Biochemist: The target is an archaeal Nudix hydrolase domain-containing protein.

Target sequence: MPIKKCIVAGCMVIEGGRMLMVKHKKLGIWVPPGGHVEENEFPYEAAIRETKEETGIDVELIGDDNVKHTDEAAHTLPEPFVILYENVPYKTQPMHIHFDMVYVGNRIGGEIAANDESTDIRWMSKDEISIMETFPNVREVALKALERYGNL

Starting minibinder: NRAAYIRRQIARASQRLQEIYEEYAEGMAQGKGDPGNKDEDDDFDPDDDMWAMMMLLMLINQLIAMLQ

Folding the sequences together gives this model.
């Protein structure tokens, strides 16, 4: 039986050694901002859009500078920090798979403005992330991103 | 220590699971969410409650596995 597959994208926004986290209204756990990639939208665009919609924060994505290319036909896009395979319940269906494009970014504007999909938004320190309520993979990936980018 | 920390996470997720279950059970006992029971001020959503309970059970199971 084919399992529904979705592409999701999100952004671990890092500023001053802290990471932006959103508390899920129903679950009460902390996650970076993110959501489903929309029709006719690229994952990196979804990461930026979802961050703005959920938190009010404008971000630029930090990419690996492994390969940089720009000409009239093509240019390099930011790479995700990690791509995760996630098997999760879905509200109206039994299970589906997320291909989760997890980006890292830094704040270039905006101010925290909660929406009705979350109960709280915080800039969390490494210590706060270490004890926040969340899925183990979310915590481990967040801590790895802070290790790489938290002192910039 | 790490084990005490994980047990705290399990306790918090279990408390939230219990809270959602109580809201679900109260809503079902009152006939909310049944076809034909329409109350504009009723924000009871049993499918969302079931989803949330499944997500929290997954979290708890993952945390328990980390203790072993």
């Amino acid at each position: 039986m084919p399992i529904k597959k979705c592409i999701v994208a999100g952004c671990m926004v890092i500023e001053g050694g802290r990471m932006l986290m959103v508390k899920h209204k129903k679950l009460g756990i902390w996650v970076p901002p993110g959501g489903h990639v929309e029709e006719n939208e690229f994952p990196y665009e979804a990461a930026i859009r979802e961050t703005k919609e959920e938190t009010g924060i404008d971000v630029e994505l930090i990419g690996d500078d492994n390969v940089k290319h720009t000409d009239e036909a093509a240019h390099t896009l930011p790479e995700p920090f990690v791509i995760l395979y996630e098997n999760v319940p879905y509200k109206t269906q039994p299970m589906h798979i997320h291909f989760d494009m997890v980006y890292v970014g830094n704040r270039i504007g905006g101010e925290i403005a909660a929406n009705d999909e979350s109960t709280d938004i915080r800039w969390m320190s490494k210590d706060e992330i270490s004890i926040m309520e969340t899925f183990p993979n979310v915590r481990e990936v967040a801590l790895k991103a802070l290790e790489r980018y938290g002192n910039l | 220590n790490r084990a005490a920390y994980i047990r705290r996470q399990i306790a918090r997720a279990s408390q939230r699971l219990q809270e959602i279950y109580e809201e679900y059970a109260e809503g079902m006992a009152q006939g909310k969410g049944d076809p034909g029971n329409k109350d504009e001020d009723d924000d009871f959503d049993p499918d969302d409650d079931m989803w949330a309970m499944m997500m929290l059970l997954m979290l708890i199971n993952q945390l328990i596995a980390m203790l072993q």

Structural biologist: All structures here are models, and each verdict on binding is a prediction drawn from the modeled interface, not a measurement.

Biochemist: The first change is W51V, in the binder's second helix. What does the tryptophan touch?

Structural biologist: It lies against the target's H24, L27, P89, Y90 and K91, and hydrogen-bonds to the P89 backbone. The valine design ranks worse. V51 reaches only K91, and the binder's D48 loses its hold on that lysine. Valine is probably too small to span the surface the indole covers.

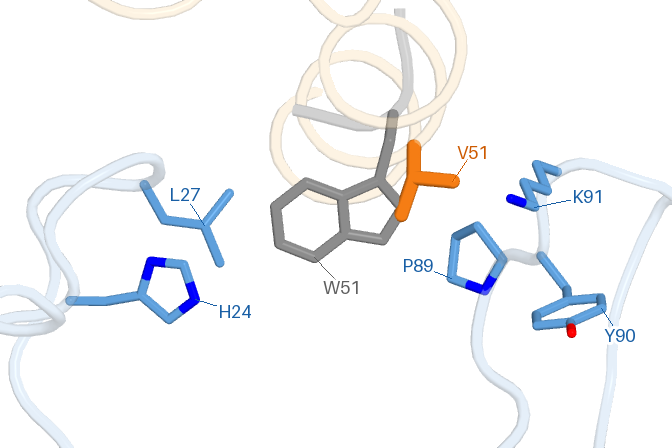
W51V near the target's H24, L27, P89, Y90 and K91, with the old side chain gray, the new one orange and target residues blue. In every panel, a dashed line is a polar contact in that particular model; the description keeps to bonds found in a majority of the models.

Biochemist: Back on the starting design, what about D48F, in the same helix?

Structural biologist: The aspartate forms salt bridges with the target's K26 and K91. This change is predicted to be strongly deleterious, and the binder cannot be placed reliably. A bulky, nonpolar ring may be a poor fit between those charged lysines.

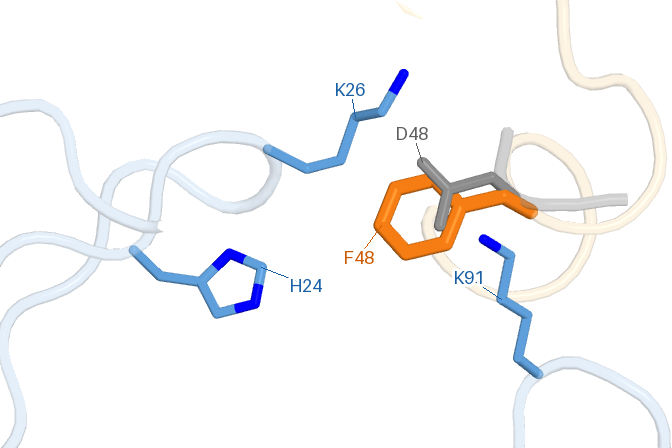
D48F laid onto the earlier design's pose, with the target's H24, K26 and K91.

Biochemist: And W51E, where the indole covers the target's H24, L27 and P89 to K91?

Structural biologist: It ranks worse than the start. E51 only grazes the target's V88, P89, Y90 and H96. The binder's L56 gains contact with L27, but its D48 lets go of K91 and its Y5 loses a hydrogen bond to the target's S130. As with valine, losing the broad ring is the likely cost.

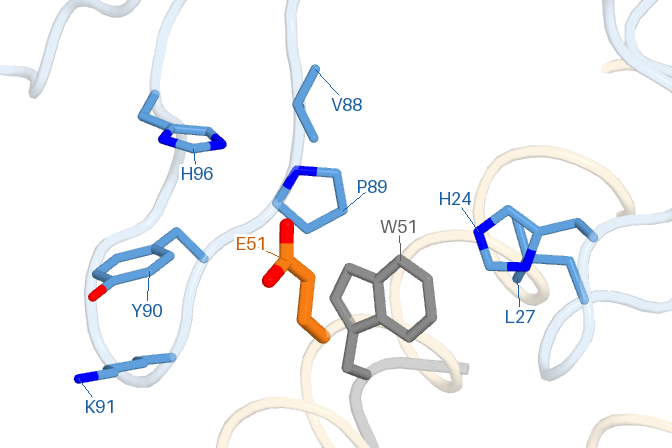
W51E with the target's H24, L27, V88, P89, Y90, K91 and H96.

Biochemist: D48N turns the acid paired with the target's K26 and K91 into an amide. How does that fare?

Structural biologist: It is predicted to be neutral, so the start stands. N48 just brushes the lysines, while the binder's E23 picks up a salt bridge to K26, perhaps compensating. Charge seems dispensable at position 48, which suggests that phenylalanine's problem is its bulk or greasiness.

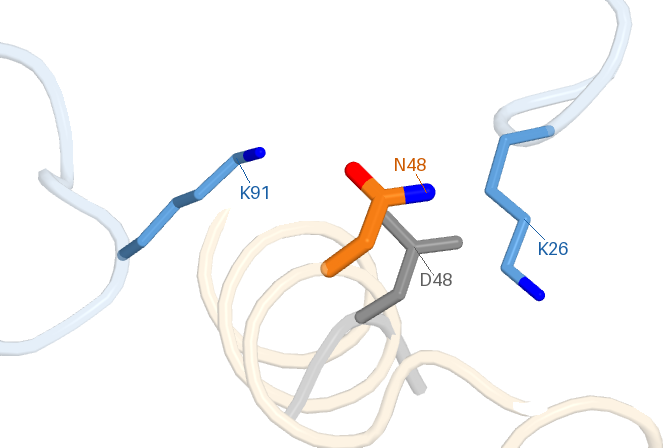
D48N with the target's K26 and K91.

Biochemist: What happens with M55I, further along the second helix?

Structural biologist: The methionine nestles against the target's L27, P89 and F135. Isoleucine ranks far worse, with no trustworthy bound arrangement. Both are hydrophobic, so shape is the likely issue: methionine is long and flexible, whereas isoleucine branches close to the backbone.

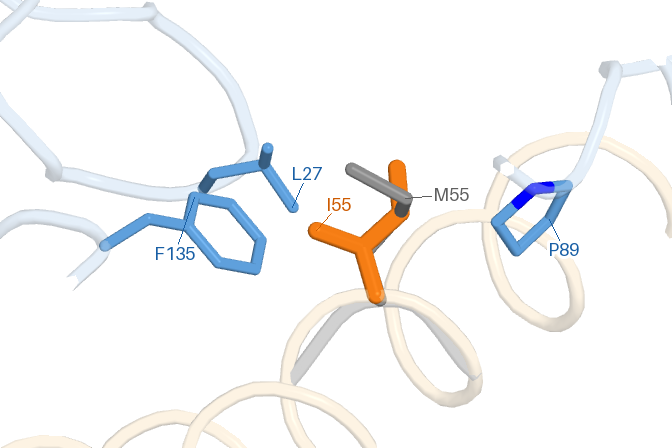
M55I laid onto the earlier design's pose, with the target's L27, P89 and F135.

Biochemist: In the first helix, Q9 rests against the target's E133. What does Q9K do?

Structural biologist: The prediction is strongly deleterious, and the model finds no convincing way to dock the binder. A lysine near a glutamate looks attractive, but the target's R139 is also nearby and might repel it. Without a reliable structure, that remains a guess.

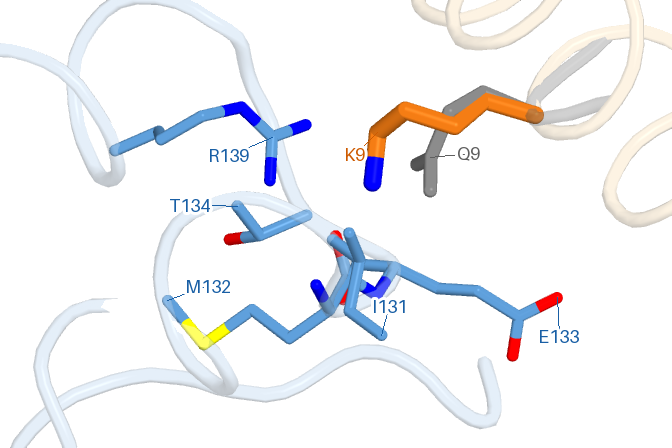
Q9K laid onto the earlier design's pose, with the target's I131, M132, E133, T134 and R139.

Biochemist: What about Y5N, a turn earlier?

Structural biologist: The tyrosine leans on the target's I131 and R139, and hydrogen-bonds to R139 and the S130 backbone. The change is predicted to be beneficial, and this becomes the best design so far. N5 retains only the contact with I131, so the contacts don't explain the gain. A smaller side chain may simply sit more easily here.

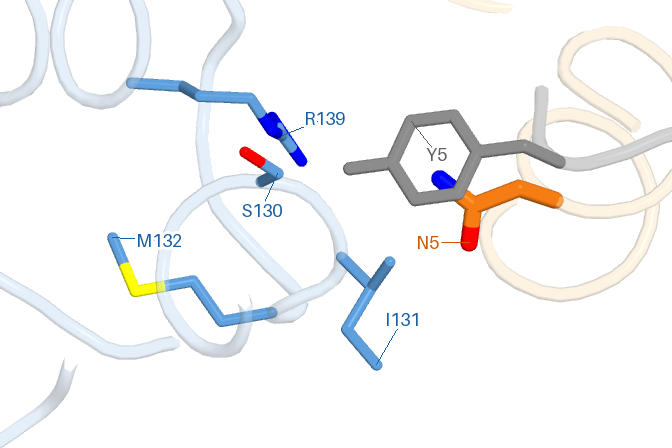
Y5N with the target's S130, I131, M132 and R139.

Biochemist: With N5 in place, I20V shortens a first-helix residue that just grazes the target's K26. What follows?

Structural biologist: The design ranks about the same, and I20 stays. Valine grazes K26 too. The binder's R16 gains contact with the target's L27 and its E23 pairs with K26, while N5 slips off I131. Position 20 is probably too peripheral for a methyl group to matter.

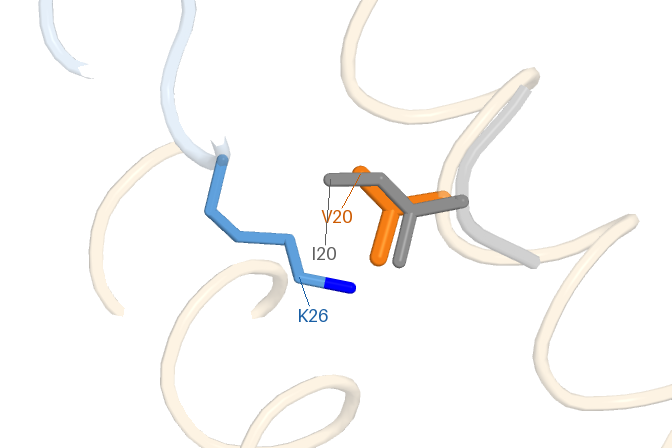
I20V with the target's K26.

Biochemist: In the same helix, R12 lies along the target's E133 and forms a salt bridge with it. How does R12F compare?

Structural biologist: It ranks better and takes over as the best design so far. F12 sits against the target's G28 as well as E133. The binder's R8 now makes the salt bridge to E133 and hydrogen-bonds to the I131 backbone. Glycine leaves room for a flat ring, so the design plausibly gains packing while a neighbor handles the charge.

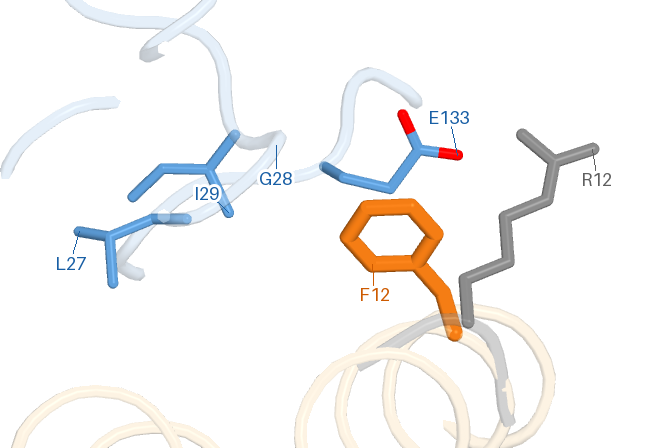
R12F with the target's L27, G28, I29 and E133.

Biochemist: Now carrying N5 and F12, what does D49N do to the second helix, where the aspartate pairs with the target's K26?

Structural biologist: The predicted effect is neutral, and D49 is retained. N49 hydrogen-bonds to K26 instead, and the binder's loop residue D45 gains a salt bridge with the target's K91. The amide appears to be an adequate substitute.

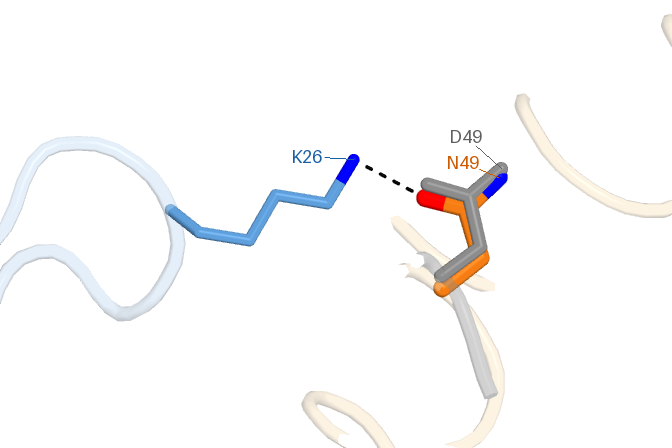
D49N with the target's K26.

Biochemist: F12Y adds a hydroxyl to the ring lying on the target's G28 and E133. Where does it rank?

Structural biologist: Level with the best design so far, which keeps F12. Tyrosine preserves the packing and adds a hydrogen bond to the G28 backbone. The shared ring probably does the useful work, and the new bond may only repay the water that the hydroxyl gives up.

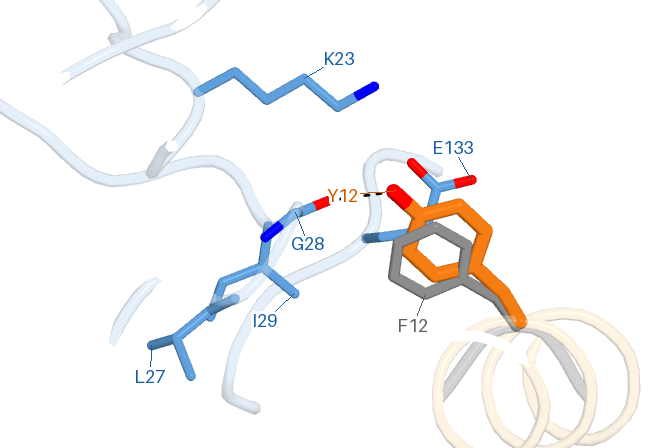
F12Y with the target's K23, L27, G28, I29 and E133.

Biochemist: And A52L, where a second-helix alanine sits against the target's K26?

Structural biologist: That is predicted to be deleterious, so alanine stays. L52 touches K26 and L27, and the binder's L56 also reaches L27. However, its D49 loses the salt bridge to K26, W51 loses the target's H24, and M55 loses L27. The larger side chain seems to crowd its neighbors out of their contacts.

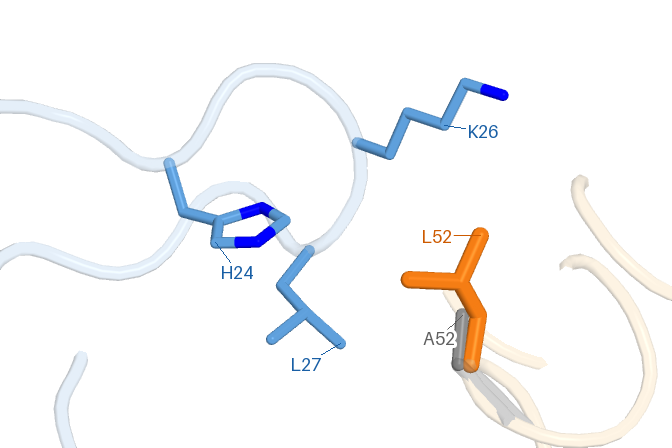
A52L with the target's H24, K26 and L27.

Biochemist: Near the end of that helix, L63 makes only glancing contact with the target's P136. What about L63Y?

Structural biologist: This change is predicted to be beneficial, giving a new best design so far. Y63 rests on P136 and hydrogen-bonds to the target's R139 and T134 backbone. The binder's Q9 also gains hydrogen bonds to the backbone of I131, M132 and T134. Tyrosine likely suits this spot because its ring covers the proline while its hydroxyl reaches polar partners.

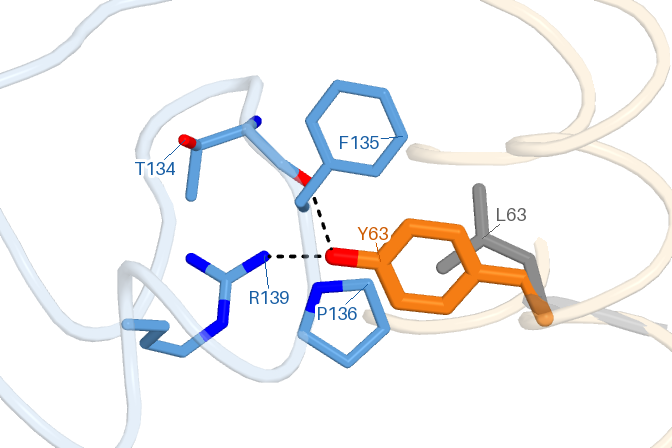
L63Y with the target's T134, F135, P136 and R139.

Biochemist: On the design with N5, F12 and Y63, how does Q15K fare, in the first helix?

Structural biologist: Q15 has no lasting contact with the target. The change comes out neutral and is not carried forward. Lysine makes no consistent contact either, presumably remaining in solvent.

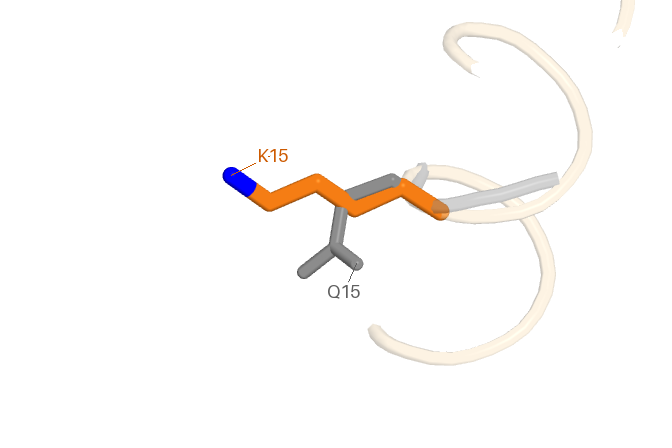
Q15K, with no target residue close enough to be drawn.

Biochemist: In the best design so far, N5 hydrogen-bonds to the backbone of the target's S130. What does N5L do?

Structural biologist: It ranks neither better nor worse, so N5 remains. Leucine trades that bond for nonpolar contact with the target's I131. Since both residues serve, modest size may matter more here than polarity.

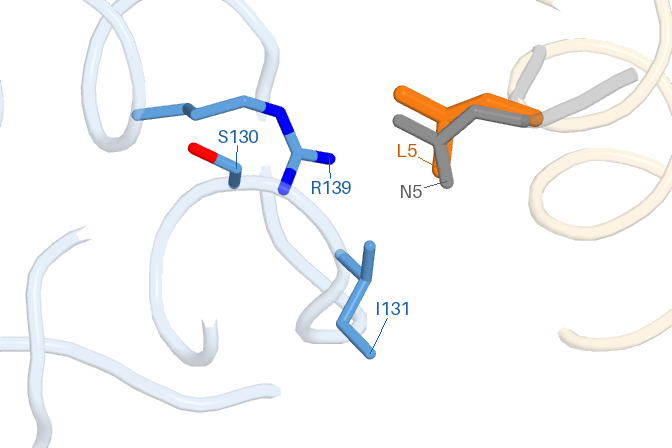
N5L with the target's S130, I131 and R139.

Biochemist: D48E lengthens the acid that bridges the target's K26 and K91. What is predicted?

Structural biologist: A neutral result, leaving D48 in place. E48 lies against both lysines but no longer forms the salt bridges. Together with asparagine, it suggests that a polar residue is enough here, without exact charge pairing.

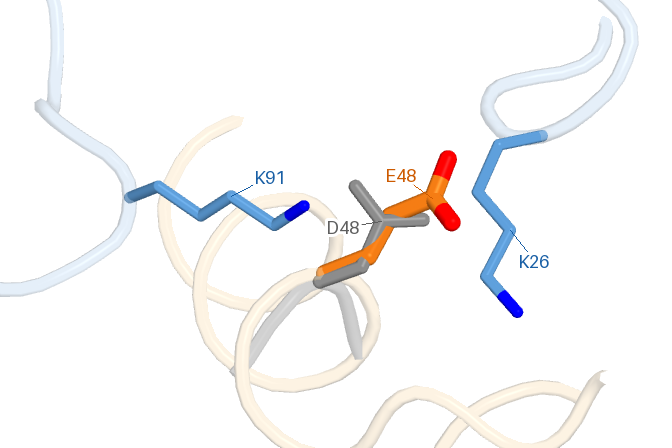
D48E with the target's K26 and K91.

Biochemist: What about E40P, in the loop between the binder's helices?

Structural biologist: The glutamate has no regular partner on the target. The design ranks about the same, and E40 is kept. P40 also stays clear of the target, and the loop apparently tolerates its rigidity.

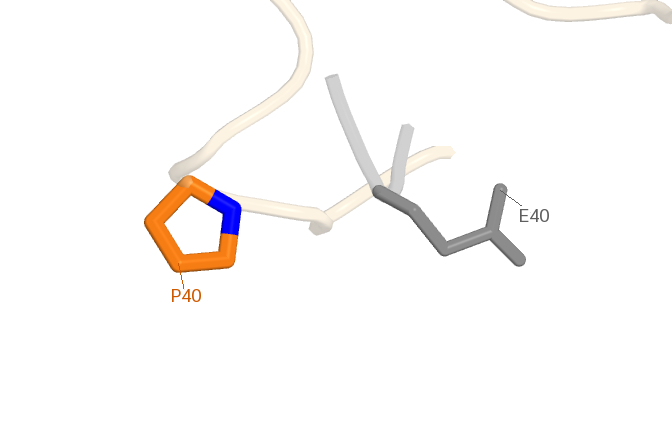
E40P with the old binder laid onto the new pose and no target residue close enough to be drawn.

Biochemist: And D49L, replacing the aspartate that pairs with the target's K26?

Structural biologist: It is predicted to be neutral and is not adopted. L49 lies against K26, probably along its hydrocarbon stem. The binder's D48 loses its salt bridge to that lysine, while its E23 gains one. As with asparagine, position 49 does not appear to need a charge.

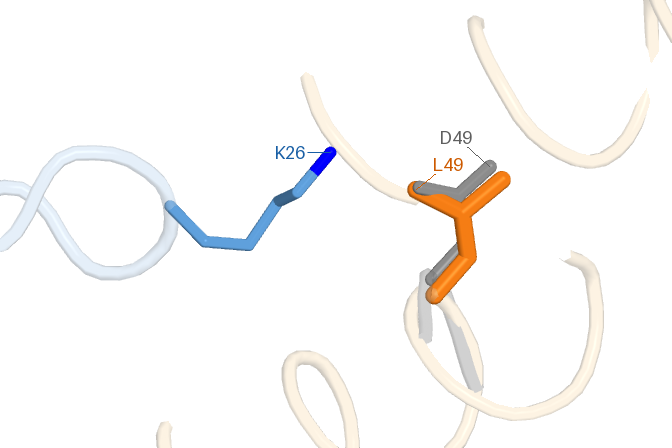
D49L with the target's K26.

Biochemist: Which design is best overall?

Structural biologist: The one carrying Y5N, R12F and L63Y. It ranks far better than the start, and its interface is predicted with confidence.

Final sequence: NRAANIRRQIAFASQRLQEIYEEYAEGMAQGKGDPGNKDEDDDFDPDDDMWAMMMLLMLINQYIAMLQ

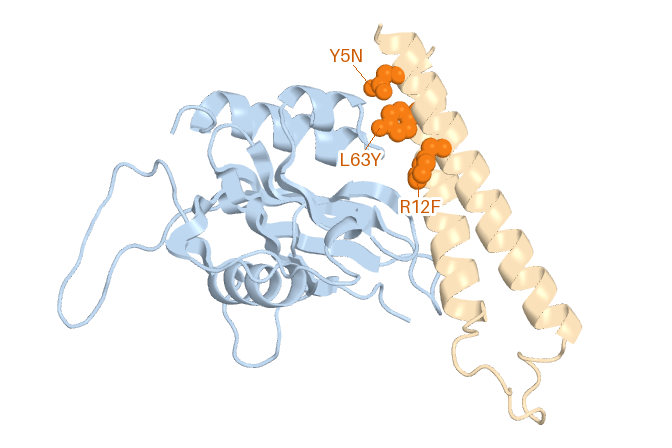
The whole final complex, with the target pale blue, the binder pale orange and the side chains that differ from the start as orange spheres.

Biochemist: So what does this target want from a binder?

Structural biologist: The predictions favor a hydrophobic face on the binder's second helix. It needs a broad ring at W51, over the target's H24, L27 and P89 to K91, a flexible M55 against L27, P89 and F135, and a small A52 beside K26. The binder's M54, L56, M58, L59, Q62 and M66 extend that face in the model, though none is varied here. Y63 adds a ring on the target's P136 and hydrogen bonds to T134 and R139.

On the first helix, the predictions favor an aromatic residue at position 12, against the target's G28 and E133, glutamine at 9 to meet the backbone from I131 to T134, and asparagine or leucine at 5. Near the target's K26 and K91, binder position 48 accepts an acid or an amide, and 49 even takes leucine. The changes tried at 15, 20 and 40 matter little.

The changes predicted to be most harmful are phenylalanine at 48, isoleucine at 55 and lysine at 9. Replacing W51 with valine or glutamate, or enlarging A52 to leucine, is also best avoided.